Q: A glutamate on the target's helix meets an arginine, a histidine and a serine from the starting nanobody. What else does this site, on a bacterial cytoplasmic protein, ask of a binder?

Target: MAEPTNGEIRMDAANLYREESYTDLKAGTLRKLVPVKPDGTDDPARAPVFSVATQVMTPAGILPLSGEVAGAKTLEEAVAGFSAAIKQALADLREEMEAVQRERASQIVVPGRNTPPPPPDLLMR

Starting nanobody: QLQLVESGGGLVQAGGSMRLSCAASRNIGHLEIGWHRQAPGKQRELVAKIKRSITYYADSVKGRFTISRDNTKNTVYLQMNSLKVEDTAVYYCAAYSSFVNIEYWGQGTQVTVSS

In silico complex, binder last:
């Protein structure tokens, strides 16, 4: 999700990644984010990150899932960890949906347009 | 319900260091966690954020602030070094869940940097 800075969206040259995408055309997609310097060469000061993505069928339709393959440093390790990462992403989704259902059971429902809390003010206490 | 509680704020001299903590009431390892700040008379601004292993920093704090997390304690930290008077603000911890499109906010902790 892009965040404007001073009214414009800018790419952060100090935080560049080369994204490599791998798929078996069945289970989903693995993405390797390789940190790079602004000239496009590898940046060994930052570690690569592996993420996984898939889609699951729910009663409400197809739901995208994603997660990180924790500790993976190679594609082989990321492939070996794909199933566990998806399982964790499903568990995380269930936890979030249950939390939302508990909030809806209360008197207050807070949608994605939440307002930050007001600043402290002694006159308003 | 996810509760976020900030701590570690206070008064510090310019050039000093301070670490803020954001304790969460449940597992937050899958959420995007950010630190925002609001100086008097200014709009709230993003300072740093972390989603799993990927971090982002505002230009004004890059090189001086470090965001990190300890998922075993459901806690996110903001290490603030080389503090400037301009860093004076209320610092808020925020979490974003893309699964349900909900933002969660802490109540804030005051950081005051004196010259």
């Amino acid at each position: 999700m892009a965040e404007p800075t001073n009214g414009e969206i800018r790419m952060d040259a100090a935080n560049l990644y080369r994204e490599e995408s791998y798929t078996d055309l069945k289970a989903g997609t693995l993405r390797k984010l390789v940190p790079v310097k602004p000239d496009g060469t590898d940046d060994p000061a930052r570690a690569p990150v592996f993420s996984v993505a898939t889609q699951v069928m729910t009663p409400a339709g197809i739901l995208p899932l994603s997660g990180e393959v924790a500790g993976a440093k190679t594609l082989e390790e990321a492939v070996a960890g794909f199933s566990a990462a998806i399982k964790q992403a499903l568990a995380d989704l269930r936890e979030e949906m249950e939390a939302v259902q508990r909030e809806r059971a209360s008197q207050i429902v807070v949608p994605g347009r939440n307002t930050p809390p007001p600043p402290p003010d002694l006159l308003m206490r | 319900q996810l509760q976020l509680v900030e701590s570690g704020g206070g008064l510090v001299q310019a050039g000093g260091s301070m670490r803020l903590s954001c304790a969460a009431s449940r597992n937050i390892g899958h959420l995007e966690i950010g630190w925002h700040r609001q100086a008097p008379g200014k709009q709230r601004e993003l300072v740093a954020k972390i989603k799993r292993s990927i971090t982002y920093y505002a230009d004004s704090v890059k090189g001086r602030f470090t965001i990190s997390r300890d998922n075993t304690k459901n806690t996110v930290y903001l290490q603030m070094n080389s503090l400037k008077v301009e860093d004076t603000a209320v610092y808020y911890c925020a979490a974003y869940s893309s699964f349900v499109n909900i933002e969660y906010w802490g109540q804030g902790t005051q950081v005051t940097v004196s010259s």

A: That glutamate is Glu96, numbering each chain sequentially. The site also includes strands and loops. All structures and binding effects here are a prediction model's presumably reasonable guesses, not measurements. Each variant is built on and compared with the best design so far, the incumbent.

Q: What does changing binder isoleucine 54 to leucine do?

A: The predicted effect is positive, making this the incumbent. In CDR2, isoleucine rests against target Val49, whereas leucine, in a shifted pose, also reaches Tyr17 and Leu33. Its shape probably suits this hydrophobic patch better.

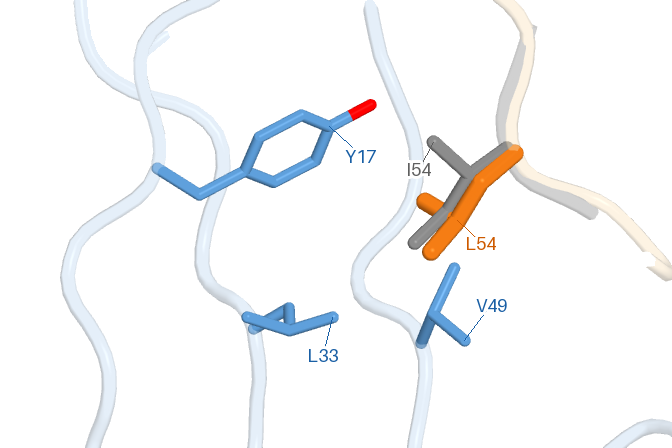
Binder isoleucine 54 (gray) to leucine (orange), with target Tyr17, Leu33 and Val49 in blue. Only one of the repeated predictions is pictured each time, with dashes for its possible hydrogen bonds; only those that persist from model to model count as bonds in the text.

Q: And histidine 30 to valine?

A: Predicted binding is about unchanged, so the incumbent stays. In CDR1, valine still lies against target Asp92 and Glu96 but loses histidine's hydrogen bond to Glu96. New contacts from binder Arg52 may compensate.

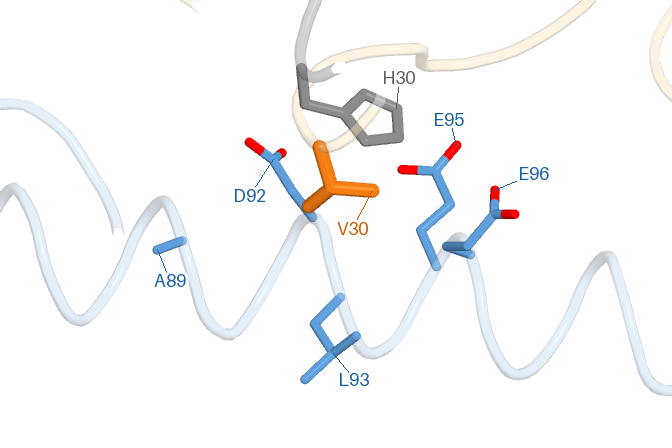
Binder histidine 30 to valine, beside target Asp92 and Glu96.

Q: What about arginine 52 to glycine, tyrosine 56 to tryptophan and phenylalanine 99 to tyrosine?

A: This variant is predicted to bind far more tightly and takes over. In CDR3, Tyr99 keeps the ring's contacts with target Asp92, Leu93 and Glu96, adding Leu65 and a hydrogen bond to the Ser66 backbone. Binder Trp56 engages target Asp12 and Asn15, which tyrosine only grazes, while Gly52 gives up a salt bridge to target Asp92. No single replacement can take the credit.

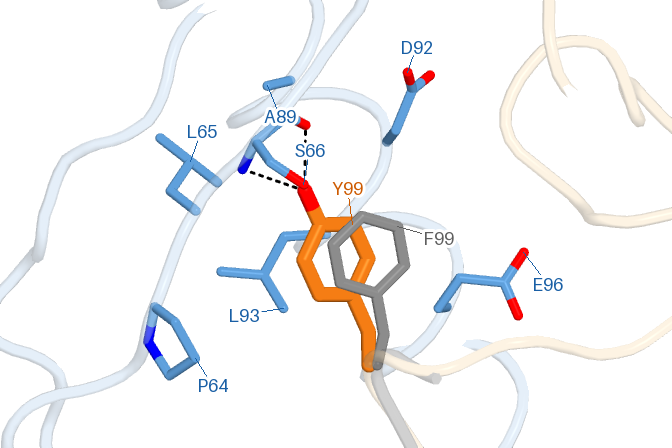
Binder phenylalanine 99 to tyrosine, among target Leu65, Ser66, Asp92 and Leu93.

Q: Leucine 31 to methionine, glutamate 32 to arginine, tryptophan 56 to asparagine and tyrosine 96 to phenylalanine?

A: That is a better predicted binder, and all four carry forward. Local contacts do not explain it, since the new side chains hardly meet the target. Elsewhere, binder Asn27 gains a hydrogen bond to target Asp92 and binder Arg26 settles against target Glu96, so the benefit may be indirect.

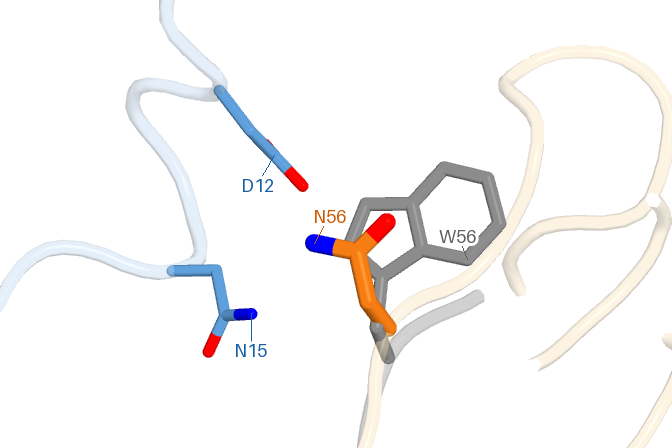
Binder tryptophan 56 to asparagine, near target Asp12 and Asn15.

Q: How about asparagine 27 to glutamate, methionine 31 to aspartate, threonine 55 to leucine and tyrosine 104 to histidine?

A: The predicted effect is strongly negative. In the incumbent, Asn27 hydrogen-bonds to target Asp92 and Thr55 makes a backbone hydrogen bond with target Asn15. The variant cannot be placed reliably; its new carboxylates may be repelled by the acidic helix.

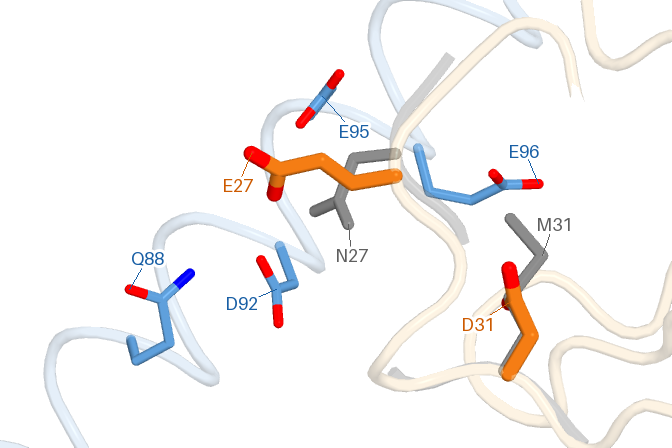
Binder asparagine 27 to glutamate and methionine 31 to aspartate, near target Asp92, Glu95 and Glu96.

Q: What happens with tyrosine 99 to methionine?

A: It is predicted to bind more weakly. Methionine retains target Asp92 and Leu93 and adds Ala89, but loses Leu65 and the Ser66 hydrogen bond. Tyrosine's ring and hydroxyl seem better at bridging helix and strand.

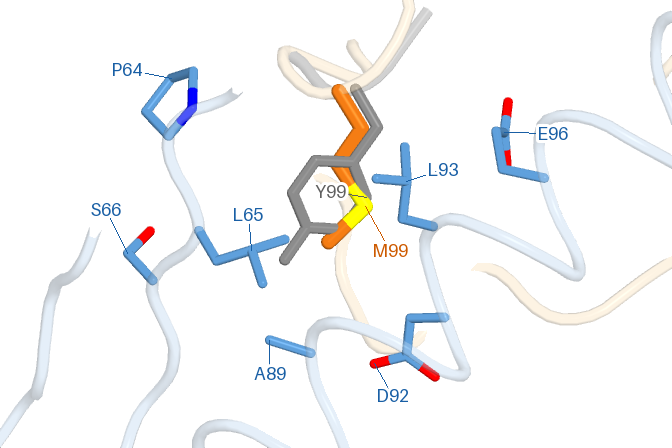
Binder tyrosine 99 to methionine, among target Leu65, Ser66, Ala89 and Leu93.

Q: Arginine 32 to glutamate, asparagine 56 to aspartate and isoleucine 102 to glutamine?

A: The predicted effect is roughly neutral, and the incumbent remains. Binder Asp56 gains a hydrogen bond to target Asn15 but approaches the like-charged Asp12, while binder Gln102 loses isoleucine's contact with target Val100. Gains and losses may cancel.

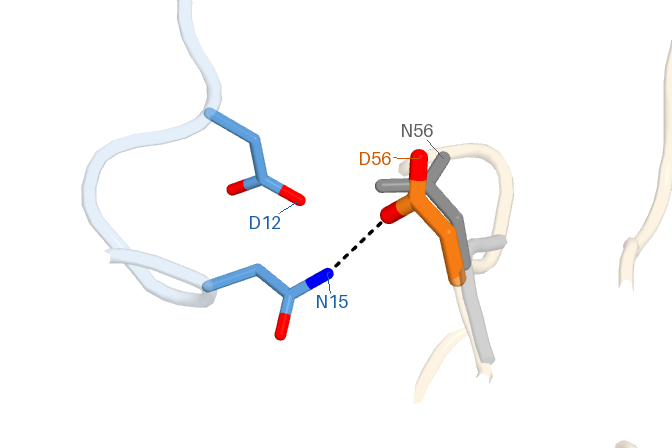
Binder asparagine 56 to aspartate, beside target Asp12 and Asn15.

Q: And asparagine 27 to lysine, histidine 30 to tyrosine, serine 53 to histidine and leucine 54 to arginine?

A: Together they make a far poorer predicted binder. In a shifted pose, binder Lys27 and Arg54 form salt bridges with target Asp92 and Glu19, respectively. These apparently cannot repay the loss of leucine's hydrophobic contacts and of binder Arg26's bridge to target Glu96.

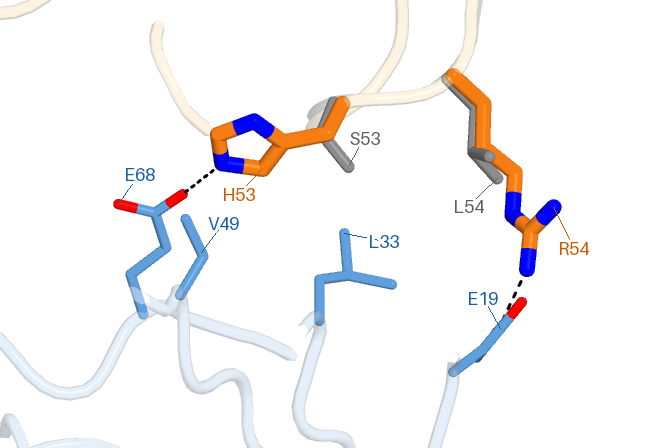
Binder serine 53 to histidine and leucine 54 to arginine, near target Glu19, Val49 and Glu68, with the old binder overlaid on the new pose.

Q: What of arginine 32 to glutamate, phenylalanine 96 to tyrosine and tyrosine 99 to alanine?

A: Here the predicted effect is negative. Of tyrosine's target partners, little Ala99 keeps only Leu93. That plausibly matters, as the other two positions make almost no contact before or after, though the pose also moves.

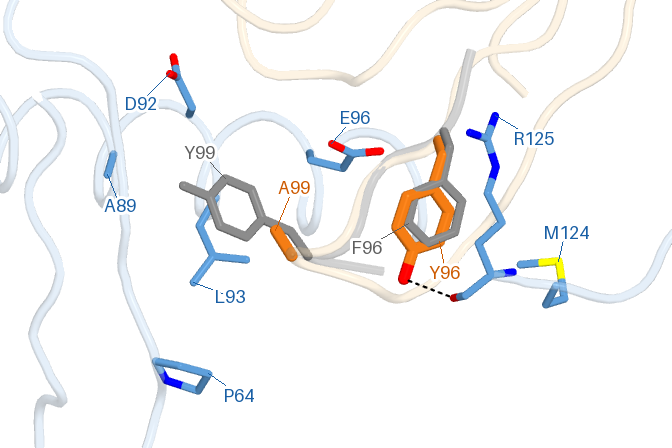
Binder tyrosine 99 to alanine and phenylalanine 96 to tyrosine, with target Asp92, Leu93 and Arg125.

Q: What does leucine 54 to arginine do alone?

A: The variant is predicted to bind far more weakly, and no dependable pose emerges. The patch formed by target Tyr17, Leu33 and Val49 probably accommodates a long, charged side chain much less well than leucine.

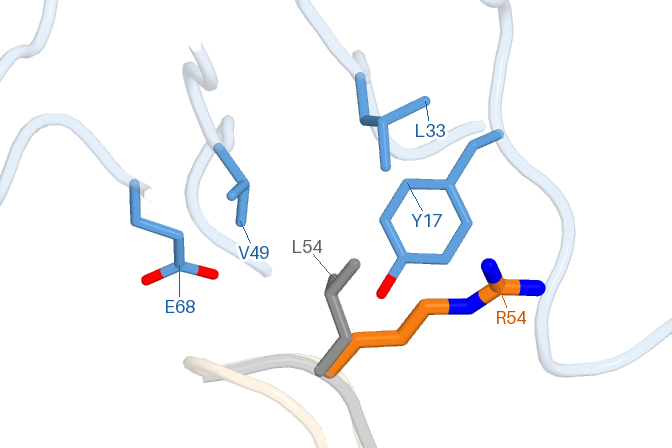
Binder leucine 54 to arginine, overlaid on the earlier pose beside target Tyr17, Leu33 and Val49.

Q: Arginine 26 to valine, threonine 55 to proline, tyrosine 57 to phenylalanine and phenylalanine 96 to leucine?

A: The result is a much poorer predicted binder. In CDR1, Val26 loses arginine's salt bridge to target Glu96 and its contact with Ala99. The other replaced positions interact much as before, so that loss is the likeliest cause, though it is not isolated.

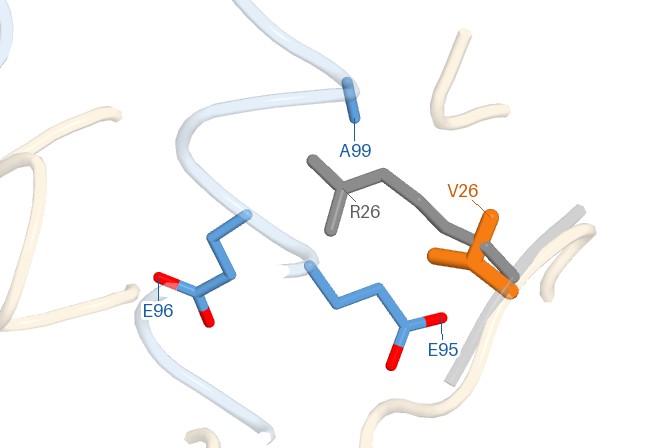
Binder arginine 26 to valine, near target Glu95, Glu96 and Ala99.

Q: How do arginine 26 to lysine, glycine 52 to proline, valine 100 to threonine and tyrosine 104 to aspartate fare?

A: Their predicted effect is strongly negative. The incumbent's Val100 nestles against target Glu96, Met97 and Val100, where polar threonine may fit less well, and proline could strain CDR2. Without a trustworthy pose, both ideas remain conjecture.

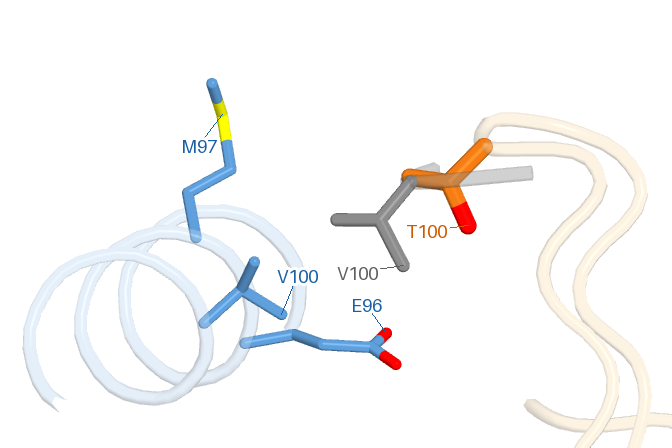
Binder valine 100 to threonine, overlaid on the earlier pose beside target Glu96, Met97 and Val100.

Q: And asparagine 27 to phenylalanine, arginine 32 to serine, glycine 52 to alanine and valine 100 to asparagine?

A: This combination is predicted to bind much more weakly. Binder Asn100 hydrogen-bonds to target Glu96 but leaves Met97 and Val100, while binder Phe27 loses the hydrogen bond to target Asp92. Mismatched polarity at both positions may contribute.

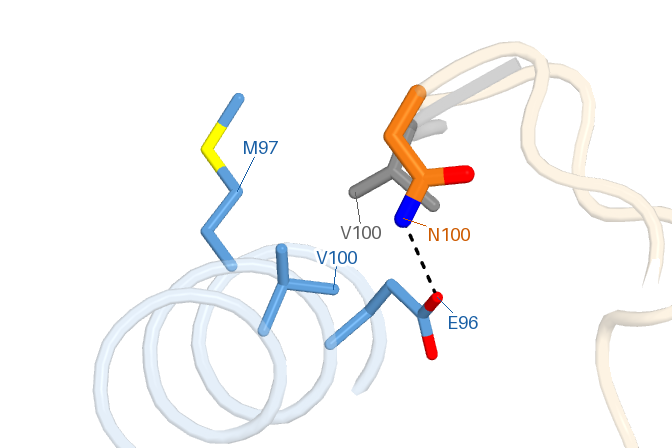
Binder valine 100 to asparagine, beside target Glu96, Met97 and Val100.

Q: Glycine 52 to isoleucine, serine 53 to aspartate and tyrosine 99 to phenylalanine?

A: They give a far poorer predicted binder. Binder Ile52 gains contact with target Val49 and Glu68, but binder Asp53 loses serine's hydrogen bonds to that glutamate, perhaps through repulsion. Lacking a hydroxyl, binder Phe99 also drops the bond to target Ser66.

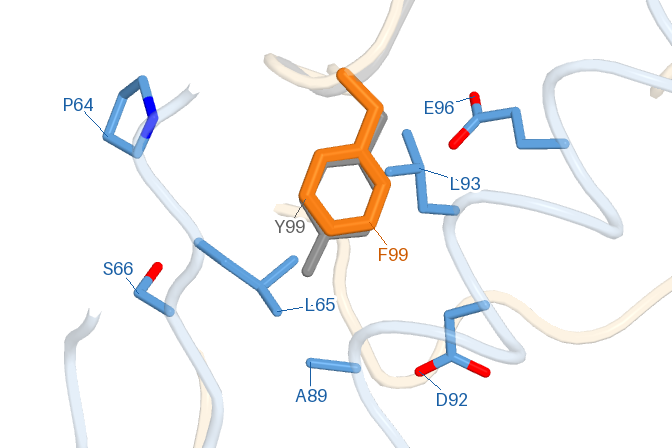
Binder tyrosine 99 to phenylalanine, among target Leu65, Ser66, Asp92 and Leu93.

Q: What about tyrosine 104 to lysine?

A: The predicted effect is large and negative. This CDR3 tyrosine only brushes target Glu96 and Val100, and lysine finds no stable partner, so contacts explain little. The nanobody adopts a different pose, suggesting that tyrosine may support the loop.

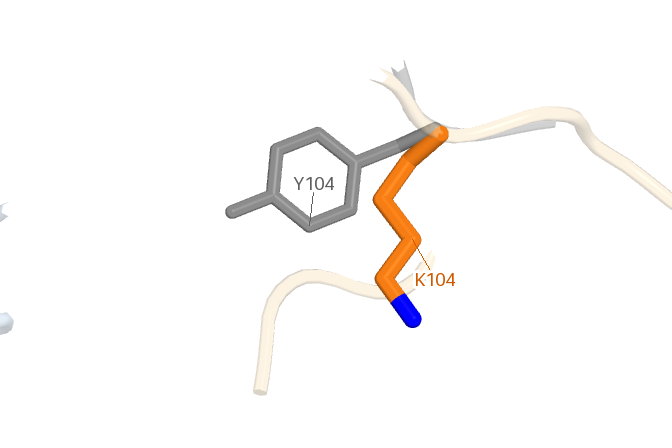
Binder tyrosine 104 to lysine, with the old binder overlaid on the new pose and no target residue close enough to draw.

Q: And phenylalanine 96 to methionine?

A: It is predicted to bind more weakly. Neither side chain holds a lasting target contact from this CDR3 position. Binder Arg26 loses its packing against target Glu96 and Ala99, which hints at an indirect effect.

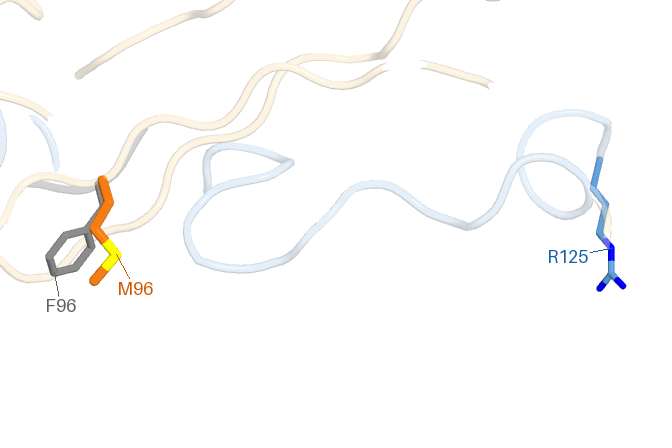
Binder phenylalanine 96 to methionine, with target Arg125.

Q: Which design ranks highest overall?

A: The fourth variant, a far better predicted binder than the start. It carries Met31, Arg32, Gly52, Leu54, Asn56, Phe96 and Tyr99.

Its sequence: QLQLVESGGGLVQAGGSMRLSCAASRNIGHMRIGWHRQAPGKQRELVAKIKGSLTNYADSVKGRFTISRDNTKNTVYLQMNSLKVEDTAVYYCAAFSSYVNIEYWGQGTQVTVSS

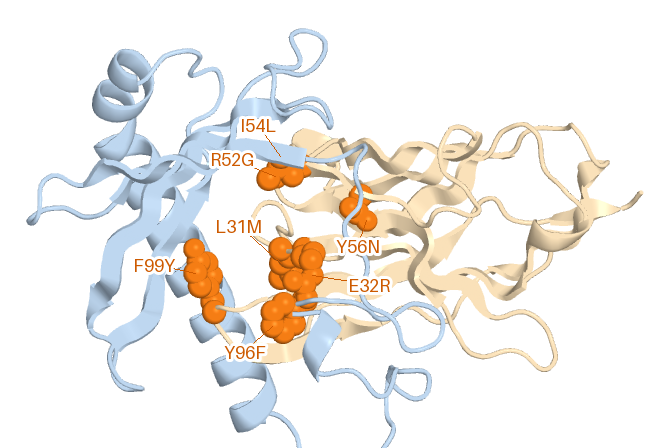
The whole final complex, with the target pale blue, the binder pale orange and side chains differing from the start as orange spheres.

Q: So what does this target want from a binder?

A: The predictions favor leucine at binder position 54 for the target's hydrophobic strand patch, and tyrosine at 99 to lie against the helix while bonding to the Ser66 backbone. Single replacements also support binder Phe96 and Tyr104, despite their scant contact.

Less certainly, combined replacements favor binder Arg26 and Asn27 facing target Glu96 and Asp92, binder Ser53 bonding to target Glu68, a small Gly52 in CDR2 and a nonpolar Val100 in CDR3. The predictions argue against arginine at binder position 54, lysine at 104, nonaromatic residues at 99 and, more tentatively, acidic side chains facing target Asp92, Glu96 or Glu68.